# A nanobody against an SRPBCC family protein

The surface covered by this nanobody was a largely nonpolar patch on an SRPBCC family protein from Planctomycetota, where loops and strands met a helical stretch. All structures here were modelled, so every effect on binding should be read as a prediction rather than a measurement.

Target sequence: MKFVSGNIEVYRDMHVSCETVWNVITDTKRWIEWGPSIIAVDCKDRYIRKGVRGRVQTALGLWVHYEITGFDEGRYWSWRIFGIHATGHRIEQQEGDKCRLIFEMPLFAAPYAVVCKTALKRIAQIVEKRDIL

Starting nanobody: DVQLVESGGGVVQPGGSLRLSCVASGYSVSLLLMGWYRQAPGKEREKVAHIEPFGITVYADSAKGRFTISRDESKNTVYLQMNSLRPEDTAAYYCRAYAPEYSKSYWGQGTLVTVSS

Structure prediction before any mutation:
């Protein structure tokens, strides 16, 4: 966990191209596979872009509205949930054909870093095509 | 492992109040989705209220305006303040916690609330 300019960051390096990682994290049909707080998604657009709106369902049944507020194709996206700035998601090419996926969150959400680390682990499992043993 | 212990149940006359408490251990309540459920004899368990991480609260229609869910992070405790109690509120009340990190729910053993004249 790393404090950067009033934000908390967690990251994971993944042994795949950044394009592969980007395609997974922008595909709303895949969010339930890696988003620990999300059990359902209701969105007309399969892939996000700036201004896309939808709803996600939390584990105890609450539907919450979201809007994609930041979007830089192949590099970064962020969203607002319930009108509140939530996480940002950035990718950076690393040496050795690795992609670094970074989740950013506001300082007040620092305890949520553990949930974000779980999300990063799940994304790595998806993109590195690991079998569940 | 998350453990939940409820307390605060009892016998009360209609129109009275009770405050239920659920003390969690093994995990921070700030990261849990926590809620209160109830089960009357012969009925299915139903949600009464829950609280999300970051404080959003959700209530069943039967609880709105009468019950308040809250949490105290310093005591790792979630409360259900029940006012204007009615005989139909008589049930066993259970605390539930869901931990997104583990994708797993935990339940307390329950505390009995009886509302009778």
């Amino acid at each position: 966990m790393k404090f950067v300019s009033g934000n908390i960051e967690v990251y994971r390096d993944m042994h795949v191209s950044c394009e592969t990682v980007w395609n997974v994290i922008t595909d709303t049909k895949r969010w339930i596979e890696w988003g620990p707080s999300i059990i359902a998604v209701d969105c007309k657009d399969r892939y996000i872009r700036k201004g896309v709106r939808g709803r996600v369902q939390t584990a105890l049944g609450l539907w919450v509205h979201y809007e994609i507020t930041g979007f830089d194709e192949g590099r970064y996206w962020s969203w607002r949930i319930f009108g509140i700035h939530a996480t940002g998601h950035r990718i950076e090419q690393q040496e050795g054909d690795k992609c670094r996926l970074i989740f950013e969150m506001p300082l007040f959400a620092a305890p949520y870093a553990v949930v974000c680390k779980t999300a990063l682990k799940r994304i790595a499992q998806i993109v590195e095509k690991r079998d569940i043993l | 492992d998350v453990q939940l212990v409820e307390s605060g149940g009892g016998v009360v006359q209609p129109g009275g109040s009770l405050r239920l408490s659920c003390v969690a251990s093994g995990y921070s309540v700030s990261l849990l989705l926590m809620g209160w459920y109830r089960q009357a004899p012969g009925k299915e368990r139903e949600k009464v209220a829950h609280i999300e991480p970051f404080g959003i609260t959700v209530y069943a229609d039967s609880a709105k305006g009468r019950f308040t869910i809250s949490r105290d992070e310093s005591k790792n405790t979630v409360y259900l303040q029940m006012n204007s109690l009615r005989p139909e509120d008589t049930a066993a009340y259970y605390c539930r916690a869901y931990a997104p990190e583990y994708s797993k729910s935990y339940w307390g053993q329950g505390t009995l609330v009886t509302v009778s004249s």

Residues are numbered sequentially along each chain, without an antibody numbering scheme. Each design was made from, and compared with, the incumbent, meaning the best design up to that point.

## CDR1 and the target's loops

The first design combined L31→Y + L33→F in CDR1. The binder's L31 had rested on target P111, and L33 on target A59 and L60. Applied to this binder, the pair was predicted to benefit binding, and both replacements entered the incumbent. Y31 stayed on P111, while F33 reached S37 and T58 as well as A59 and L60. The broad ring probably covered this surface more fully, although this design could not separate the two replacements.

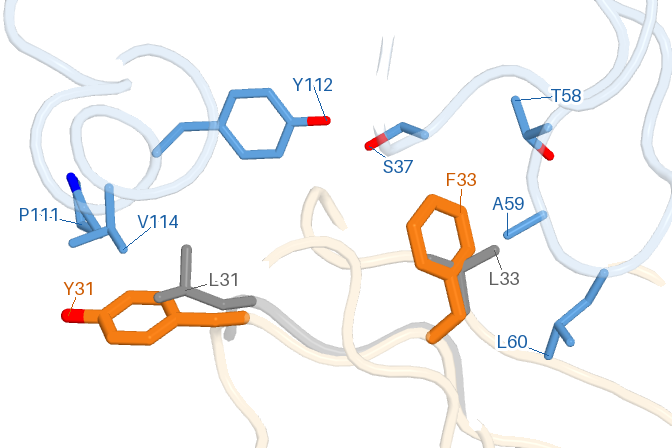
L31→Y + L33→F near target S37, T58, A59, L60 and P111, with old side chains gray, new ones orange and target residues blue. Throughout, dashed lines are the polar contacts of just the one model drawn; a bond that most other predictions lack is treated as absent in the text.

Next came F33→L + E52→L. The binder's F33 spanned target S37 and T58 to L60, while E52 in CDR2 hydrogen-bonded to T58 and lay against T58 and L62. Predicted binding suffered. L33 retained only S37 and L60, and L52 touched T58 without the hydrogen bond. Binder Y37 replaced K47 in bonding to the L60 backbone, while S30 gained target P111 and H50 gained L62. These shifts apparently did not make up for the losses.

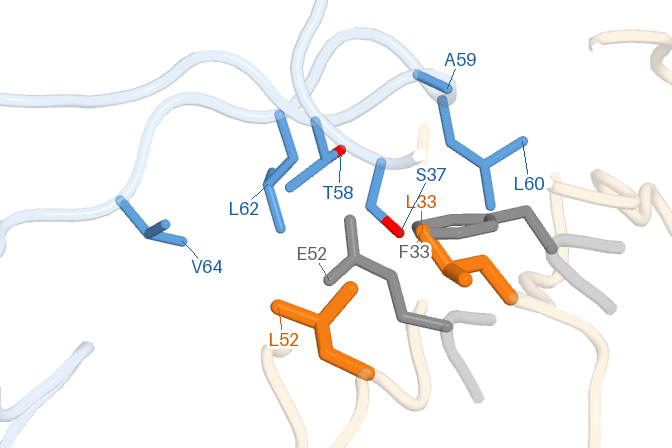
F33→L + E52→L beside target S37, T58, A59, L60 and L62.

F33→P + Y98→E removed two rings: F33 from the surface around target L60, and CDR3's Y98, which in the incumbent touched A59 and hydrogen-bonded to the P36 backbone. When binding was modelled, the pair hurt it severely. No reliable complex emerged. Proline may have strained the binder's backbone, or glutamate may have been ill-suited to a nonpolar neighbor.

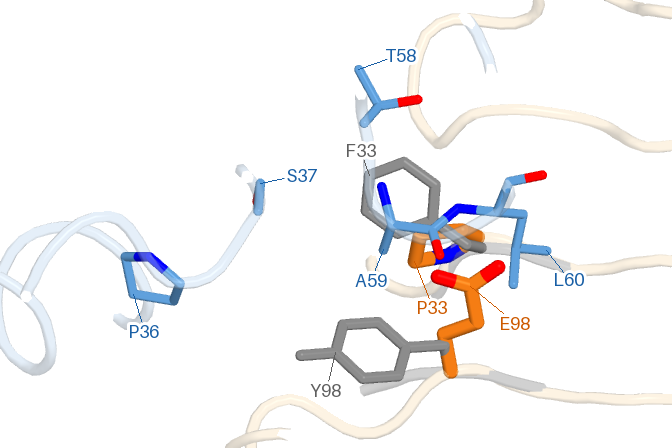
F33→P + Y98→E laid onto the earlier pose, near target P36, S37, T58, A59 and L60.

F33→V changed only the binder residue lying across target S37, T58, A59 and L60. Predicted binding after this replacement was greatly reduced, and the nanobody could not be placed with confidence. Valine is also hydrophobic, so the missing quality was probably reach or a flat aromatic face.

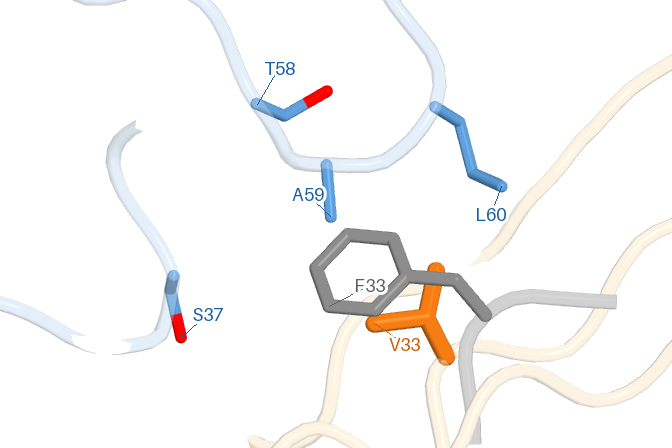
F33→V beside target S37, T58, A59 and L60.

F33→L alone returned the original leucine to the same spot, keeping Y31. This variant behaved in the model as a badly compromised binder, with no dependable pose. It showed that the incumbent relied on phenylalanine. The contacts did not explain why leucine had allowed a pose in the starting nanobody and alongside L52.

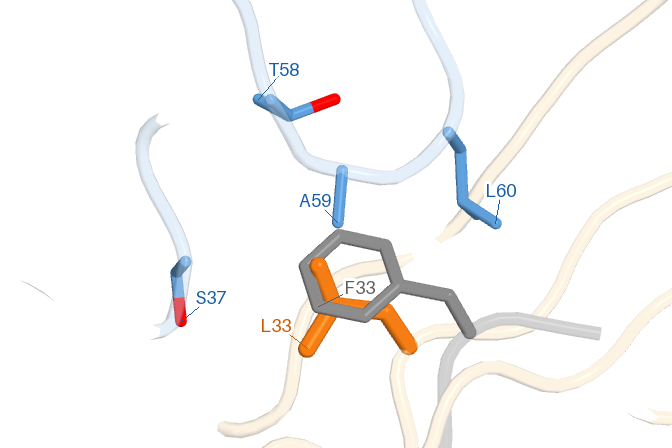
F33→L beside target S37, T58, A59 and L60.

## CDR3 and the helical edge

In CDR3, the binder's E101 lay against target V114, and S103 hydrogen-bonded to R122. Applied together, E101→Q + S103→A were predicted to be highly detrimental. The binding arrangement became uncertain. Alanine lacks the hydroxyl of serine and glutamine lacks the charge of glutamate, so either loss could have mattered.

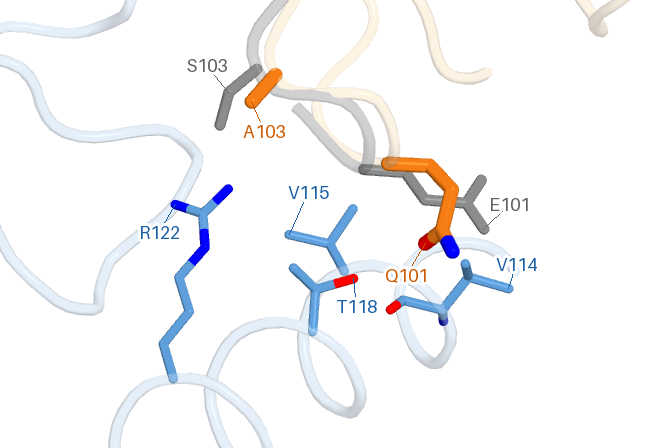
E101→Q + S103→A laid onto the earlier pose, near target V114, V115, T118 and R122.

E101→Q was then made alone, altering the residue on target V114 while sparing S103. Computed binding suffered heavily, again without a trustworthy pose. This replacement was therefore enough to cause a large loss, leaving the role of S103 unresolved. Because the two side chains are similar in size, the negative charge probably mattered, perhaps through attraction to nearby R122. The V114 contact alone did not explain it.

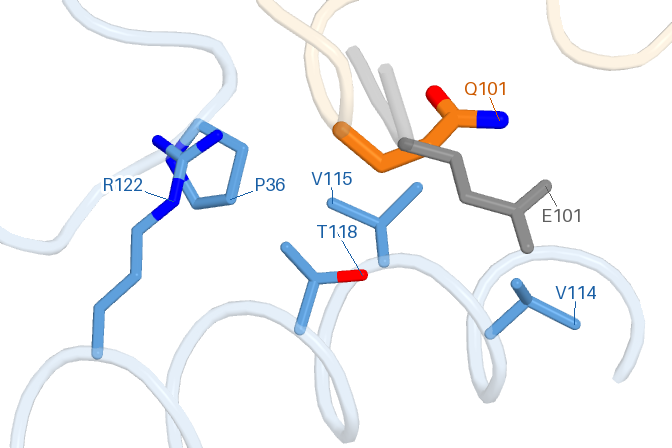
E101→Q laid onto the earlier pose, near target V114, V115, T118 and R122.

## The binder's loops across the patch

S28→T + F33→L paired a CDR1 serine that made no lasting target contact with the ring beside target T58 and L60. In the prediction, this combination greatly harmed binding and left the complex ill-defined. F33→L had done as much alone, so threonine offered no evident rescue.

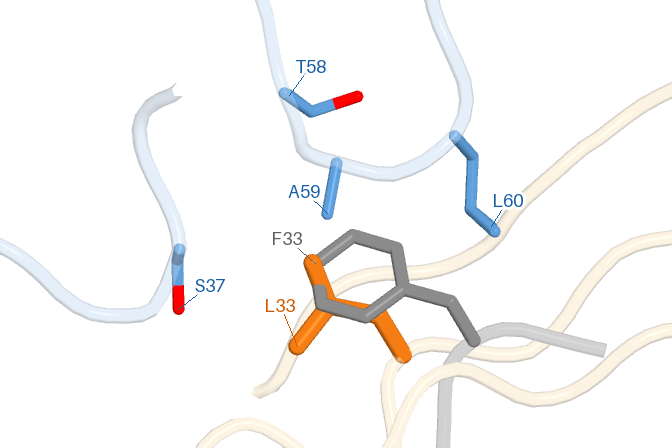
F33→L, from the design that also carried S28→T, beside target S37, T58, A59 and L60.

Y31→R + F54→S replaced the binder's Y31, on target P111, and CDR2's F54, on A109 and Y112. Expected binding fell steeply, and no convincing placement was found. Exchanging two aromatic rings for a charged chain and a small polar group plausibly left this nonpolar region poorly covered, though neither replacement was tested alone.

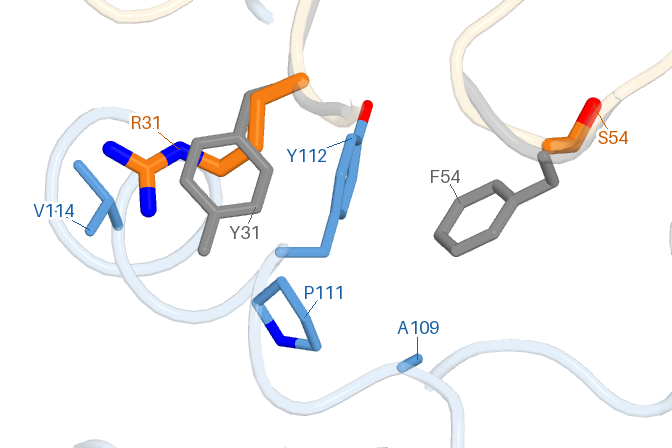
Y31→R + F54→S laid onto the earlier pose, near target A109, P111, Y112 and V114.

V58→I + Y98→D enlarged the binder residue on target L62 and shortened the one that met P36 and A59. The variant was modelled as a much poorer binder, without a settled orientation. Aspartate could reproduce neither the ring nor the reach of tyrosine, but crowding by isoleucine was also possible.

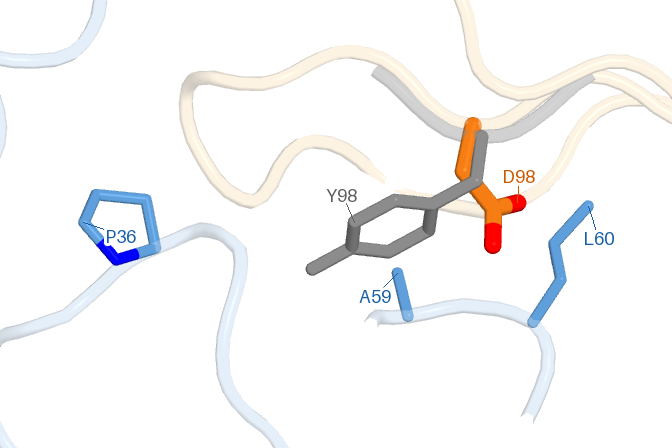
Y98→D, from the design that also carried V58→I, laid onto the earlier pose near target P36, A59 and L60.

Y31→G removed the binder side chain resting on target P111. On its own, this replacement was predicted to be detrimental. G31 only grazed P111 and V115. Elsewhere, binder S30 picked up P111, F54 reached F108, and Y98 gained L60 as R96 lost it. Neighbors apparently could not fully substitute for a side chain here, and glycine may also have loosened the loop.

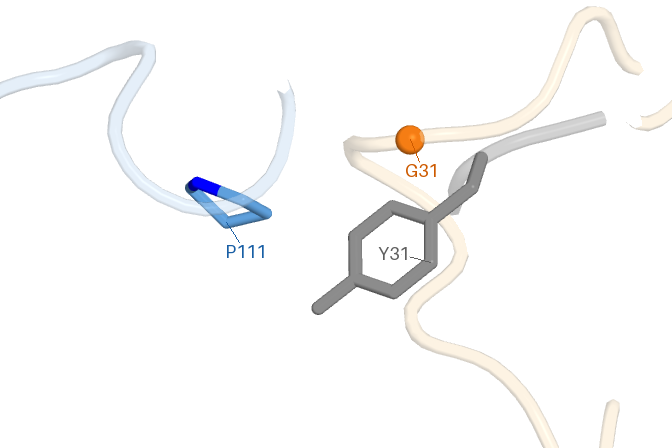
Y31→G beside target P111.

F33→L + Y102→E joined the replacement facing target S37 and T58 to L60 with one at a CDR3 tyrosine that had no consistent target contact. Modelled binding deteriorated sharply, and the pose was unreliable. Loss of F33 could account for this, so little was learned about position 102.

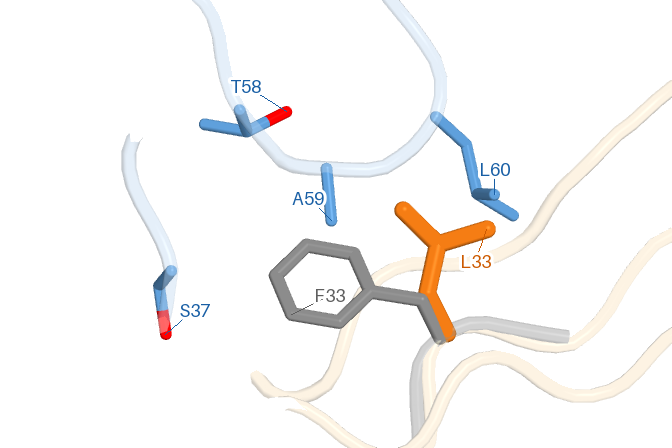
F33→L, from the design that also carried Y102→E, laid onto the earlier pose near target S37, T58, A59 and L60.

H50→W + Y98→L altered the binder's H50, which touched target L60, and Y98, beside P36 and A59. Binding was computed to be far weaker, with no credible complex. Tryptophan may have been too bulky, while leucine could not supply tyrosine's hydrogen bond. Every design lacking Y98 had fared badly, but each had carried a second replacement.

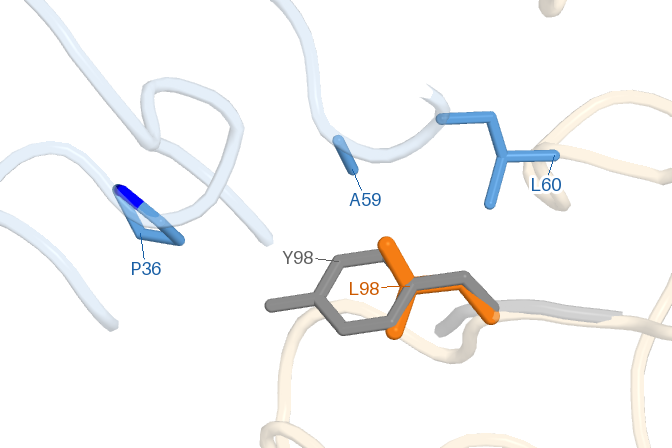
Y98→L, from the design that also carried H50→W, laid onto the earlier pose near target P36, A59 and L60.

E52→V + R96→F substituted hydrophobic residues for two charged ones: binder E52, which bonded to target T58 and touched L62, and R96, which lay on L60. Predicted binding dropped markedly, and the model gave no firm placement. Valine could not keep the T58 hydrogen bond, and a rigid ring may have fitted less well than arginine's flexible chain. Their separate effects remained unknown.

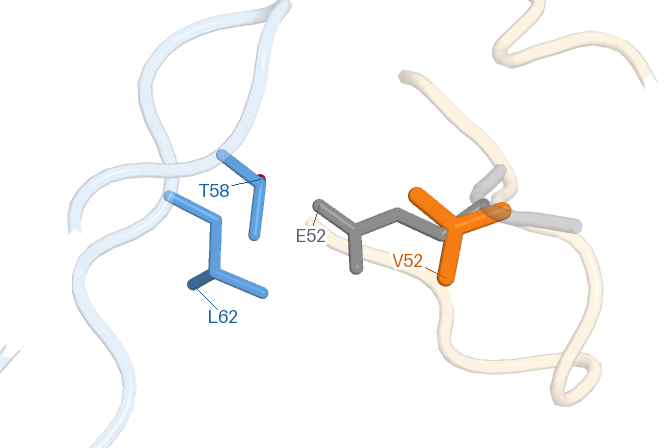
E52→V, from the design that also carried R96→F, laid onto the earlier pose near target T58 and L62.

Y31→V put a compact, branched side chain in place of the binder's ring on target P111. This variant behaved as an improved binder in the prediction and became the incumbent. V31 kept the P111 contact, and F54 extended to F108. Glycine had also allowed that F108 contact, so it could not be the whole explanation. Valine probably relieved crowding while still covering the proline.

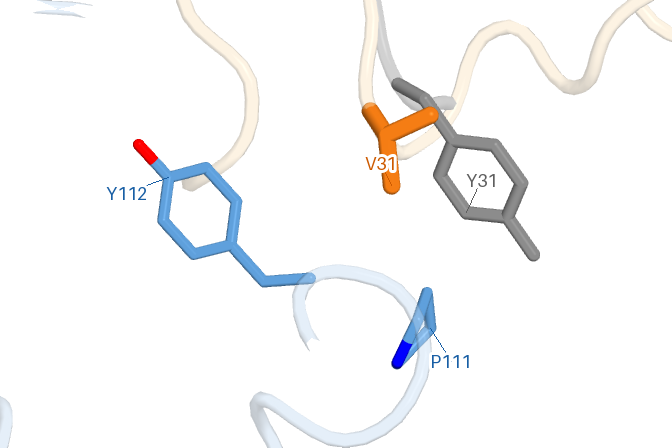
Y31→V beside target P111 and Y112.

## The interface as a whole

The best design carried L31→V + L33→F relative to the start. It was predicted to bind far better than the starting nanobody, and its interface was modelled with confidence.

Best design: DVQLVESGGGVVQPGGSLRLSCVASGYSVSVLFMGWYRQAPGKEREKVAHIEPFGITVYADSAKGRFTISRDESKNTVYLQMNSLRPEDTAAYYCRAYAPEYSKSYWGQGTLVTVSS

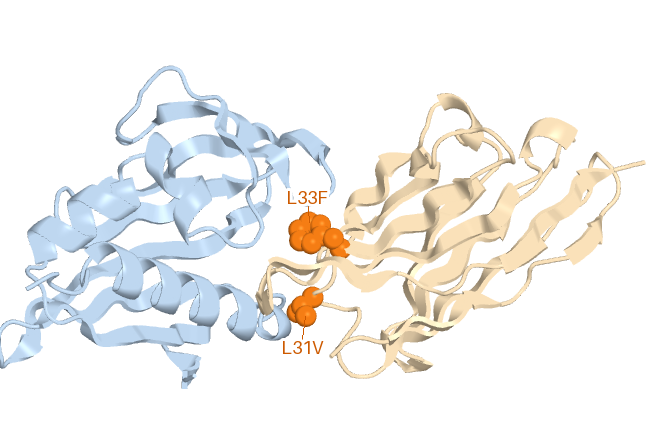
The whole final complex, with the target pale blue, the binder pale orange and the side chains that differ from the start as orange spheres.

The predictions favored phenylalanine at binder position 33, spread across target S37, T58, A59 and L60, and disfavored valine or leucine there. At position 31 they favored a small hydrophobic side chain on P111: valine surpassed tyrosine, whereas glycine fell short of it. At position 101, near the target's helical edge, they favored glutamate over its neutral counterpart glutamine.

Other preferences rested only on paired replacements and were less certain. They pointed to keeping the binder's aromatic F54 on target F108, A109 and Y112, and Y98 beside A59. They also supported the hydrogen bonds from E52 to T58 and from S103 to R122, with H50 and R96 around L60 and V58 on L62. Overall, the predictions favored closely fitted nonpolar contacts among retained polar groups, and argued against shrinking the ring at 33, neutralizing 101, or adding hydrophobicity at the expense of a hydrogen bond.